# Side-chain replacements in an antibody Fv against a DUF424 protein

The target was a DUF424 domain-containing protein from Methanocella: MMCVYLKVYNVGEEVLVAVCDEGLLGKEFSEGEVHLKVSMAFYGDESADYDEVVSALQDATIANLVGEQSVACAVENGFADASDVIYIEGVPHVQMVCM

The starting Fv, numbered sequentially along each chain, was: VH: QVQLVQSGAEVKKPGASVKVSCKASGYGFIASIFEWVRQAPRQGLEWMGEINISPELIRLNQKFKDRVTMTRDTSTSTVYMELSSLRSEDTAVYYCARKDLRGPDEYWGQGTLVTVSS VL: DIVMTQTPLSLSVTPGQPASISCRSSQSLVNSHGINLLYWYLHKPGQPPQLLIYEASNRISGVPDRFSGSGSGTDFTLKISRVEAEDVGVYYCMQSIQTTPTFGGGTKVEIK

The two are predicted to dock like this:
Amino acid sequence: MMCVYLKVYNVGEEVLVAVCDEGLLGKEFSEGEVHLKVSMAFYGDESADYDEVVSALQDATIANLVGEQSVACAVENGFADASDVIYIEGVPHVQMVCM
Amino acid sequence: QVQLVQSGAEVKKPGASVKVSCKASGYGFIASIFEWVRQAPRQGLEWMGEINISPELIRLNQKFKDRVTMTRDTSTSTVYMELSSLRSEDTAVYYCARKDLRGPDEYWGQGTLVTVSS
Amino acid sequence: DIVMTQTPLSLSVTPGQPASISCRSSQSLVNSHGINLLYWYLHKPGQPPQLLIYEASNRISGVPDRFSGSGSGTDFTLKISRVEAEDVGVYYCMQSIQTTPTFGGGTKVEIK
């Protein structure tokens, strides 16, 4: 069972989708000169299942995903390239931009 | 149309801090990356760091990482760069720049002169 | 950090003549997708820097076609086919393949 938060933003003609693993919300990660804040203001606290995330990503023009489950969903379904994934304190993050 | 307006020039003493603001106009702030670049007198350009607004992903130049804080306020479409423990060699013009995630275009603020002198 | 070396340090060019600026990096700037993460900027007097060329060879919209970028790997060139008075300023190359982008030392272009 997938445990993630999902939030969708409509910004002009863009559909921005934010997905984070439930355990990461509100946390900050730092490794070297790279810092990531998994803010509630951006990722929200509304839970979603796997099919809801896939459906949202299909409509997305921009997506931001953080955490093992969130990133795996995007990569497995071809929304993001595994080579674009970065890790901060072992936490994966990927941003996708669709044309 | 996208415009970036930076806060005004500042004069500081060694050891103080300075916080420069960069206010963006137009839509799309949440889908942007902002960079800070400075130029000391008679020197080249130096990248200080960047903040990706949406995931709040911050990358800092190792040279400054303990002295630089980058923040943003989405309600006012404003980014901030704070440089602490100022030294005379921090005298420079500080620029903010905005990149759109989708395209190659960059938009630059007018620059903020920070002078550090006793 | 990747060292970016520009030559020459300055150019004095007769109006209408070509100019060429070299940028050499200490490491390859090619990313995993085969793209050269090399950028050219112009810093005119009294203005903020402006991006001219992205990913080694692509002009930003609005940049005149007399500007062209070429090169790959560690050796890059910016050419101006006919230098005009408005082209005066300092040109910088920049790499963005590493976490910390670095600029070259700059090439000052003047009209003689």
């Amino acid at each position: 069972m997938m445990c993630v938060y999902l939030k969708v933003y409509n910004v002009g003609e863009e559909v921005l989708v934010a997905v984070c693993d439930e355990g990461l919300l509100g946390k900050e990660f730092s490794e070297g000169e790279v810092h990531l804040k998994v803010s509630m203001a951006f990722y929200g606290d509304e839970s979603a299942d796997y099919d809801e995330v896939v459906s949202a990503l299909q409509d997305a023009t921009i997506a931001n995903l953080v955490g093992e489950q969130s990133v795996a969903c995007a990569v497995e379904n071809g929304f993001a390239d595994a080579s674009d994934v970065i890790y901060i304190e072992g936490v994966p993050h990927v941003q996708m931009v669709c044309m | 149309q996208v415009q970036l307006v930076q806060s005004g020039a500042e004069v500081k003493k060694p050891g103080a801090s300075v916080k420069v603001s960069c206010k963006a106009s137009g839509y799309g702030f949440i889908a942007s990356i902002f960079e800070w670049v400075r130029q000391a007198p008679r020197q080249g350009l130096e990248w200080m760091g960047e903040i990706n607004i949406s995931p709040e992903l911050i990358r800092l130049n190792q040279k400054f990482k303990d002295r630089v804080t980058m923040t943003r306020d989405t309600s006012t479409s404003t980014v901030y760069m704070e440089l602490s423990s100022l030294r005379s060699e921090d005298t420079a013009v500080y620029y903010c720049a905005r990149k759109d995630l989708r395209g190659p275009d960059e938009y630059w603020g007018q620059g903020t002169l920070v002078t550090v002198s006793s | 950090d990747i060292v970016m070396t520009q030559t020459p340090l300055s150019l004095s060019v007769t109006p209408g003549q070509p100019a060429s600026i070299s940028c050499r990096s200490s490491q390859s700037l090619v990313n995993s997708h085969g793209i050269n993460l090399l950028y050219w900027y112009l810093h005119k007097p009294g203005q903020p820097p402006q991006l001219l060329i992205y990913e080694a060879s692509n002009r930003i919209s609005g940049v005149p076609d007399r500007f062209s970028g070429s090169g790959s790997g560690t050796d890059f060139t910016l050419k101006i086919s006919r230098v005009e008075a408005e082209d005066v300023g300092v040109y910088y190359c920049m790499q963005s393949i590493q976490t910390t982008p670095t600029f070259g030392g700059g090439t000052k272009v003047e009209i003689k």

All structures and outcomes here were computed rather than measured, so every statement about binding is a prediction.

Variant 1. Heavy S54M improved the modelled interface. The small CDR-H2 serine had rested against target F42, whereas methionine reached target L16 and N64, and heavy I30 lost its contact with target Y9. The longer side chain probably helped by covering more nonpolar surface. This variant became the current lead.

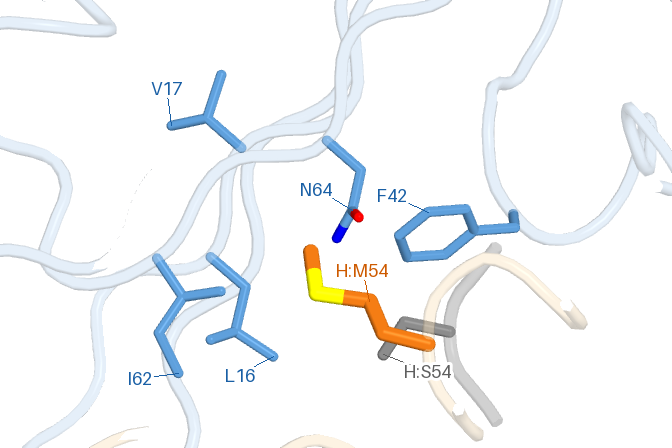
Heavy S54M, with the old side chain in gray, the new one in orange, and target residues including L16, F42 and N64 in blue. Only one of the repeated predictions is pictured each time, with dashes for its possible hydrogen bonds; the text counts only contacts that most of the models share.

Variant 2. With heavy L57E, the modelled interface deteriorated sharply. This CDR-H2 leucine had packed against target L36 and I86. Glutamate kept L36, met V34 and hydrogen-bonded to H93 on the target, but lost I86. Placing a charge among hydrophobic residues likely cost more than the hydrogen bond returned.

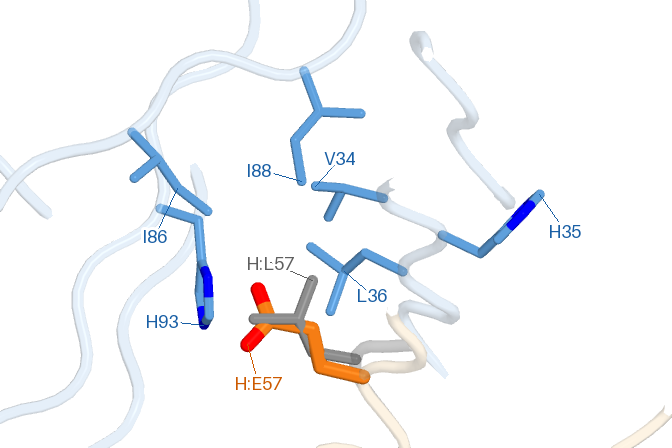
Heavy L57E among target V34, L36, I86 and H93.

Variant 3. Heavy M54G + P55D + R102T left predicted affinity about the same. Glycine gave up target L16 and N64, while aspartate added contact with target F42 and a hydrogen bond to target H93. In CDR-H3, threonine traded arginine's salt bridge to target E14 for a hydrogen bond and no longer reached target T61, V97 or C98. Gains and losses may have cancelled, and the current lead was retained.

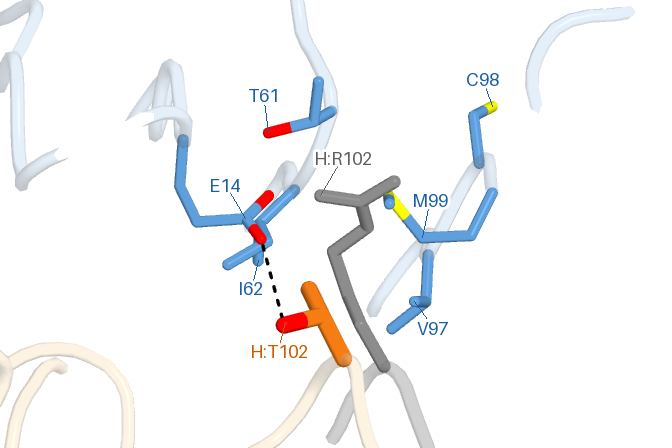
Heavy R102T near target E14, I62, V97 and C98.

Variant 4. Heavy P55H was expected to reduce affinity greatly. Proline had touched target N64, whereas histidine hydrogen-bonded to target N64 and H93 and lay against F42. However, heavy I30, E56 and R102 each lost some packing, suggesting that the larger ring fitted only at the expense of the surrounding interface.

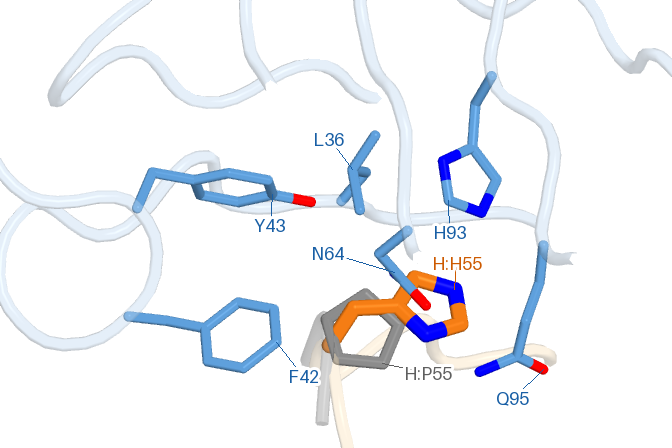
Heavy P55H beside target F42, N64 and H93.

Variant 5. The modelled interface deteriorated with heavy E56Y + heavy I58N + light T99N. Tyrosine stayed against target K37 and gained a backbone hydrogen bond to it, and the CDR-L3 asparagine still met target E33. Heavy N58 kept its backbone bond to target H35 but lost isoleucine's packing there, a plausible cause that was not tested alone.

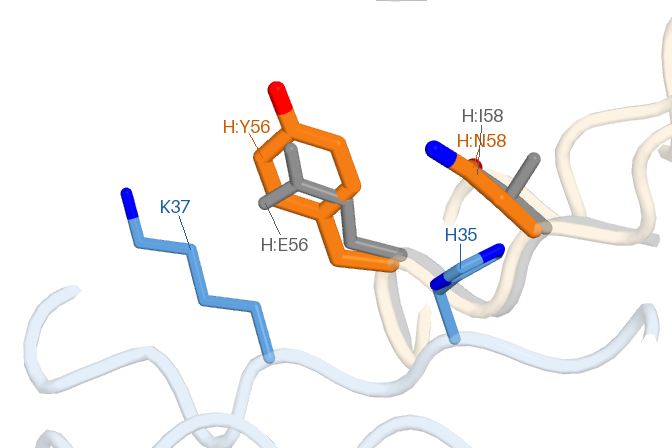
Heavy E56Y + I58N alongside target H35 and K37.

Variant 6. Heavy L57Y + heavy R59A + light T99H caused a large drop in predicted affinity. Tyrosine kept target I86 and reached V34 and I88, but lost leucine's contact with L36. The arginine had only grazed the target, while the light-chain replacement gave up packing against target E33. The aromatic ring may have been too bulky for the leucine's site, though the three effects could not be separated.

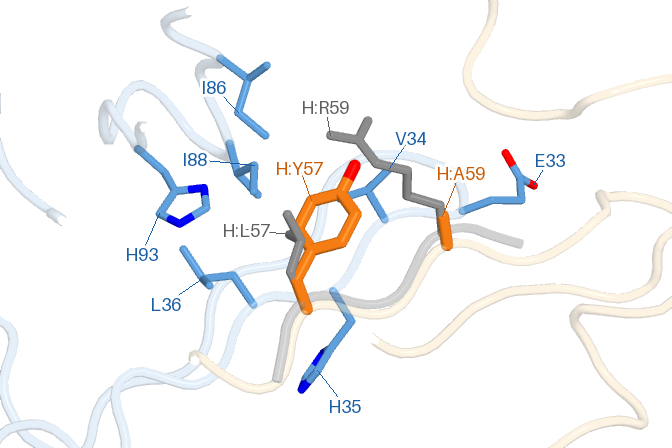
Heavy L57Y + R59A near target V34, L36, I86 and I88.

Variant 7. Heavy N52D + M54G + P55D was expected to enhance affinity. Heavy D52 hydrogen-bonded to target Q95, as asparagine had. Glycine shed methionine's packing, heavy D55 added contacts with target F42 and H93, and heavy I30 regained target Y9. Variant 3 shared the last two replacements, so the difference lay in adding heavy D52, keeping heavy R102, or both. All three replacements entered the current lead.

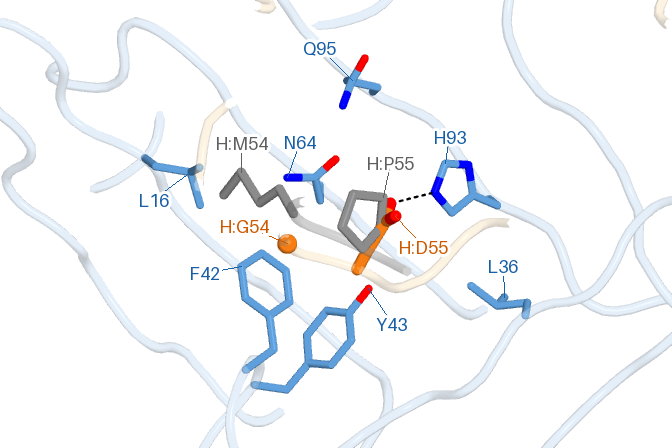
Heavy M54G + P55D near target L16, F42, N64 and H93.

Variant 8. Heavy D55P + heavy G103S + light P101H improved the modelled interface. The restored proline packed against target F42, N64 and H93, giving up aspartate's hydrogen bond, and heavy E56 formed a backbone bond with target K37. A rigid proline beside a flexible glycine may have shaped the loop favorably. The CDR-H3 and CDR-L3 positions made no lasting target contact before or after, so contacts could not explain any part they played. This became the current lead.

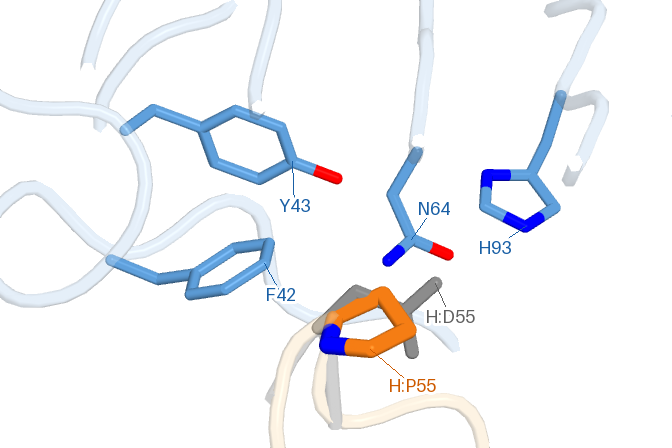
Heavy D55P beside target F42, Y43, N64 and H93.

Variant 9. With heavy Y27N + P55V + L57H, predicted affinity fell steeply. The CDR-H1 asparagine lost tyrosine's contact with target G12, and valine exchanged target H93 for Y43. Histidine met target V34 instead of L36 and I86, and the backbone bond from heavy E56 to target K37 disappeared. Losing leucine's hydrophobic fit was again a likely contributor.

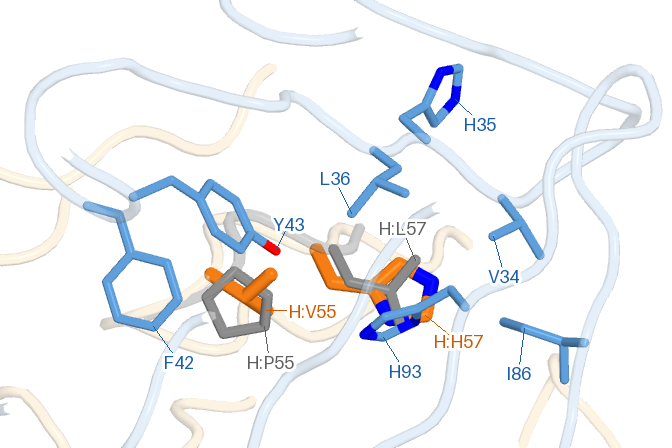
Heavy P55V + L57H among target V34, L36, F42, Y43 and I86.

Variant 10. Light S32T made no appreciable difference to the modelled interface. In CDR-L1, threonine preserved serine's hydrogen bond to target S83 and added packing against that residue. The extra methyl group apparently offered little, and it was not carried forward.

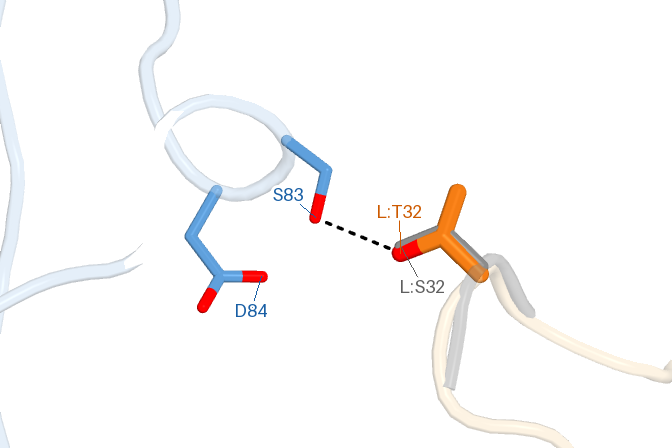
Light S32T next to target S83 and D84.

Variant 11. Predicted affinity held steady with heavy P55N + heavy R102T + light A56G. Asparagine added hydrogen bonds to target N64 and H93, while heavy E56 lost its backbone bond to target K37. Threonine again kept only target E14 and I62 from arginine's broad footprint, and the CDR-L2 position had no steady contact either way. The salt bridge to target E14 seemed dispensable in this combination, but the current lead stayed.

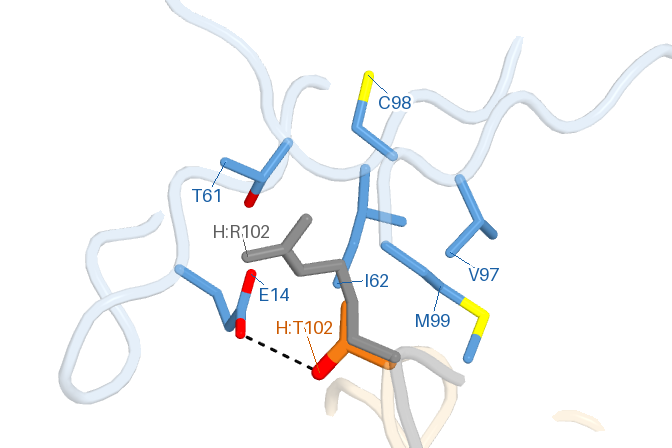
Heavy R102T near target E14, T61, I62 and V97.

Variant 12. Heavy P55M + heavy L57T + light T99N made the modelled interface deteriorate severely. Methionine exchanged proline's contact with target F42 for Q95, and the light-chain asparagine touched target V34 as well as E33. Threonine only brushed the patch that leucine had occupied, suggesting that it was too short and polar, although the other replacements may have shared the blame.

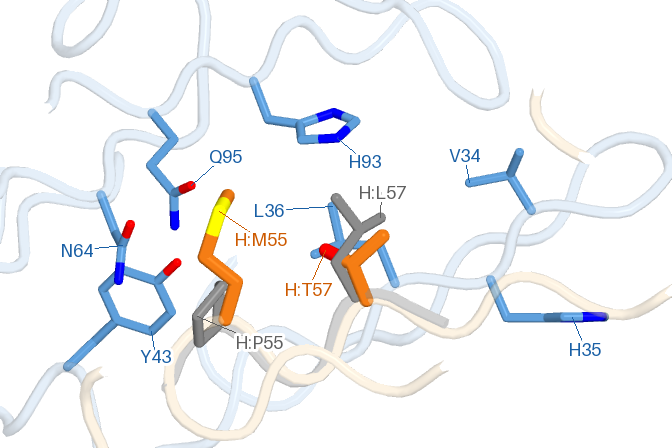
Heavy P55M + L57T near target L36, N64, H93 and Q95.

Variant 13. Heavy A31Y + heavy D52N + light S32A was expected to leave affinity essentially unchanged. Where the CDR-H1 alanine had scarcely reached the target, tyrosine lay against target V11, E14 and I62. Heavy N52 kept the bond to target Q95, but light A32 lost the one to target S83, and heavy I30 lost target Y9. The new packing may simply have offset these losses, and none of the replacements was kept.

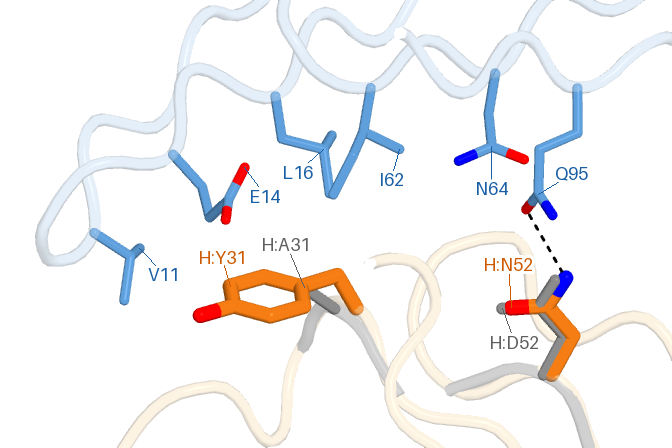
Heavy A31Y + D52N near target V11, E14, I62 and Q95.

Variant 14. Heavy E56Y alone was neutral for the modelled interface. Like glutamate, tyrosine packed against target K37 and paired with its backbone, so a negative charge appeared unnecessary here. This pointed toward heavy I58N or light T99N as the liability in variant 5, although that variant was built on an earlier lead.

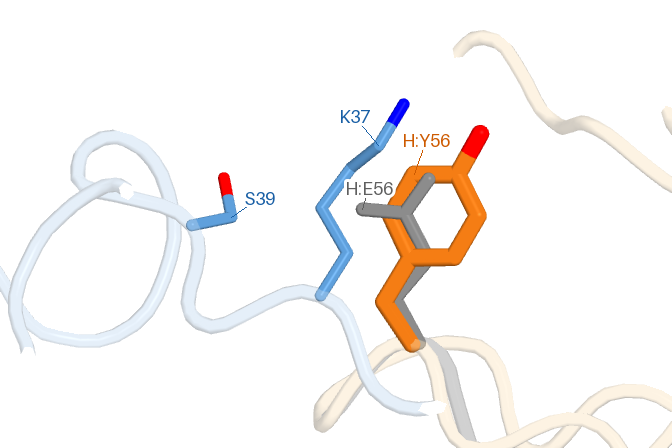
Heavy E56Y beside target K37 and S39.

Variant 15. Light H33K had little effect on predicted affinity. The CDR-L1 histidine had packed against target D81 and D84 and hydrogen-bonded to the latter. Lysine replaced these contacts with a salt bridge to target D84, while heavy P55 lost target H93. Charge pairing seemed a roughly even trade for the lost contacts, and histidine was retained.

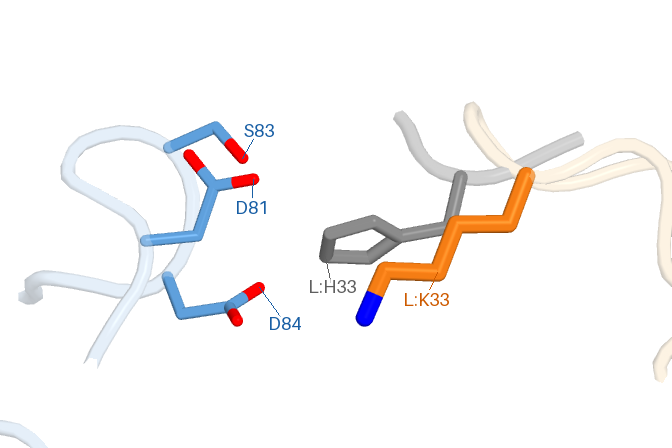
Light H33K near target D81, S83 and D84.

Variant 16. Heavy G54M + heavy P55H + light S32K was expected to reduce affinity substantially. Unlike glycine, methionine packed against target L16, F42, I62 and N64. Histidine added hydrogen bonds to target N64 and H93, and lysine formed a salt bridge with target D84. Yet heavy I30 lost target Y9, and heavy E56 lost its backbone bond to target K37. As in variant 4, crowding around heavy H55 may have outweighed the added contacts.

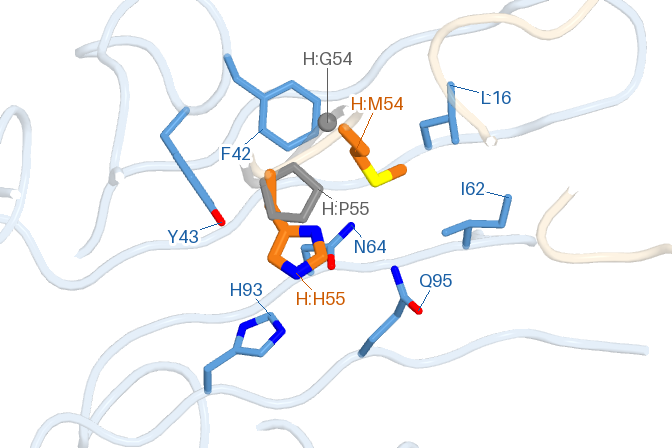
Heavy G54M + P55H among target L16, F42, I62, N64 and H93.

Variant 17. Under heavy G54S, the modelled interface deteriorated. Glycine had only grazed target F42, whereas serine packed against it and made a backbone hydrogen bond with target N64. Heavy I30 and P55 gained contacts too, and only the one between heavy Y27 and target G12 was lost. The contacts did not readily explain the decline, and glycine stayed.

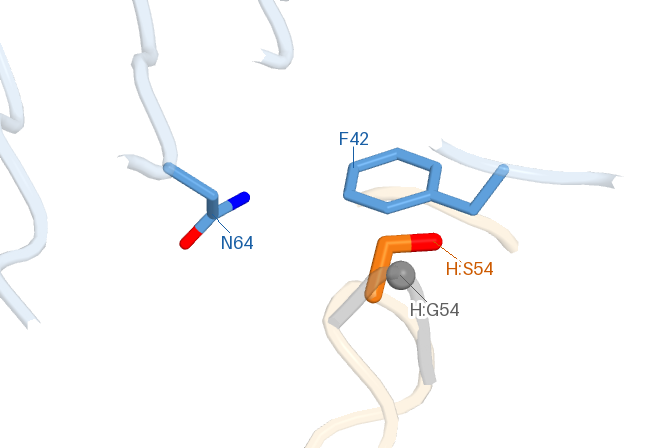
Heavy G54S beside target F42 and N64.

The best design overall was variant 8, which differed from the start by heavy N52D + heavy S54G + heavy G103S + light P101H. Its interface was modelled with confidence, and its predicted affinity was far better than that of the starting Fv.

Its sequence was: VH: QVQLVQSGAEVKKPGASVKVSCKASGYGFIASIFEWVRQAPRQGLEWMGEIDIGPELIRLNQKFKDRVTMTRDTSTSTVYMELSSLRSEDTAVYYCARKDLRSPDEYWGQGTLVTVSS VL: DIVMTQTPLSLSVTPGQPASISCRSSQSLVNSHGINLLYWYLHKPGQPPQLLIYEASNRISGVPDRFSGSGSGTDFTLKISRVEAEDVGVYYCMQSIQTTHTFGGGTKVEIK

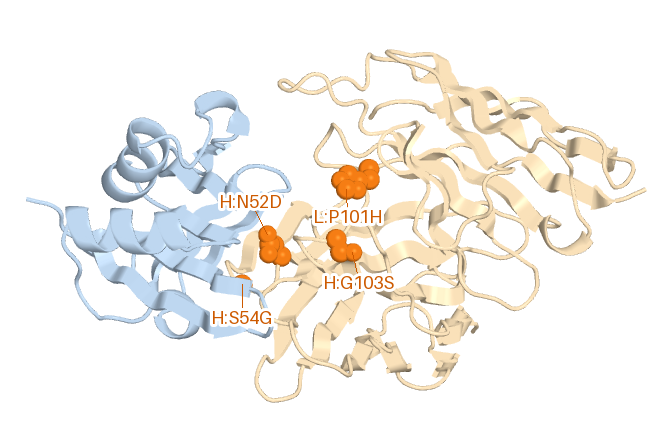
The whole final complex, with the target in pale blue, the binder in pale orange and side chains that differ from the start as orange spheres.

The predictions favored an interface built on CDR-H2, with heavy E56, I58 and the adjoining L60 pairing their backbones with target K37, H35 and E33. The clearest preference was for leucine at heavy 57, against hydrophobic target L36 and I86. Every variant with a charged, polar or aromatic residue there fared far worse, although only glutamate was tested alone. Heavy 55 suited proline and accepted aspartate or asparagine in combinations, while histidine was the residue to avoid. At heavy 54, both glycine and methionine were preferred to serine. Heavy 52 reached target Q95 as either aspartate or asparagine, heavy 56 tolerated tyrosine, and isoleucine looked the safer choice at heavy 58.

Around this core, the favored design set heavy Y27, I30 and L101 against the target for packing, heavy R102 against target E14, and polar light S32 and H33 against target S83 and D84. Heavy 102 and these two light positions tolerated other hydrogen-bond donors. Overall, the predictions favored preserving hydrophobic fit and backbone pairing over adding contacts that disturbed them.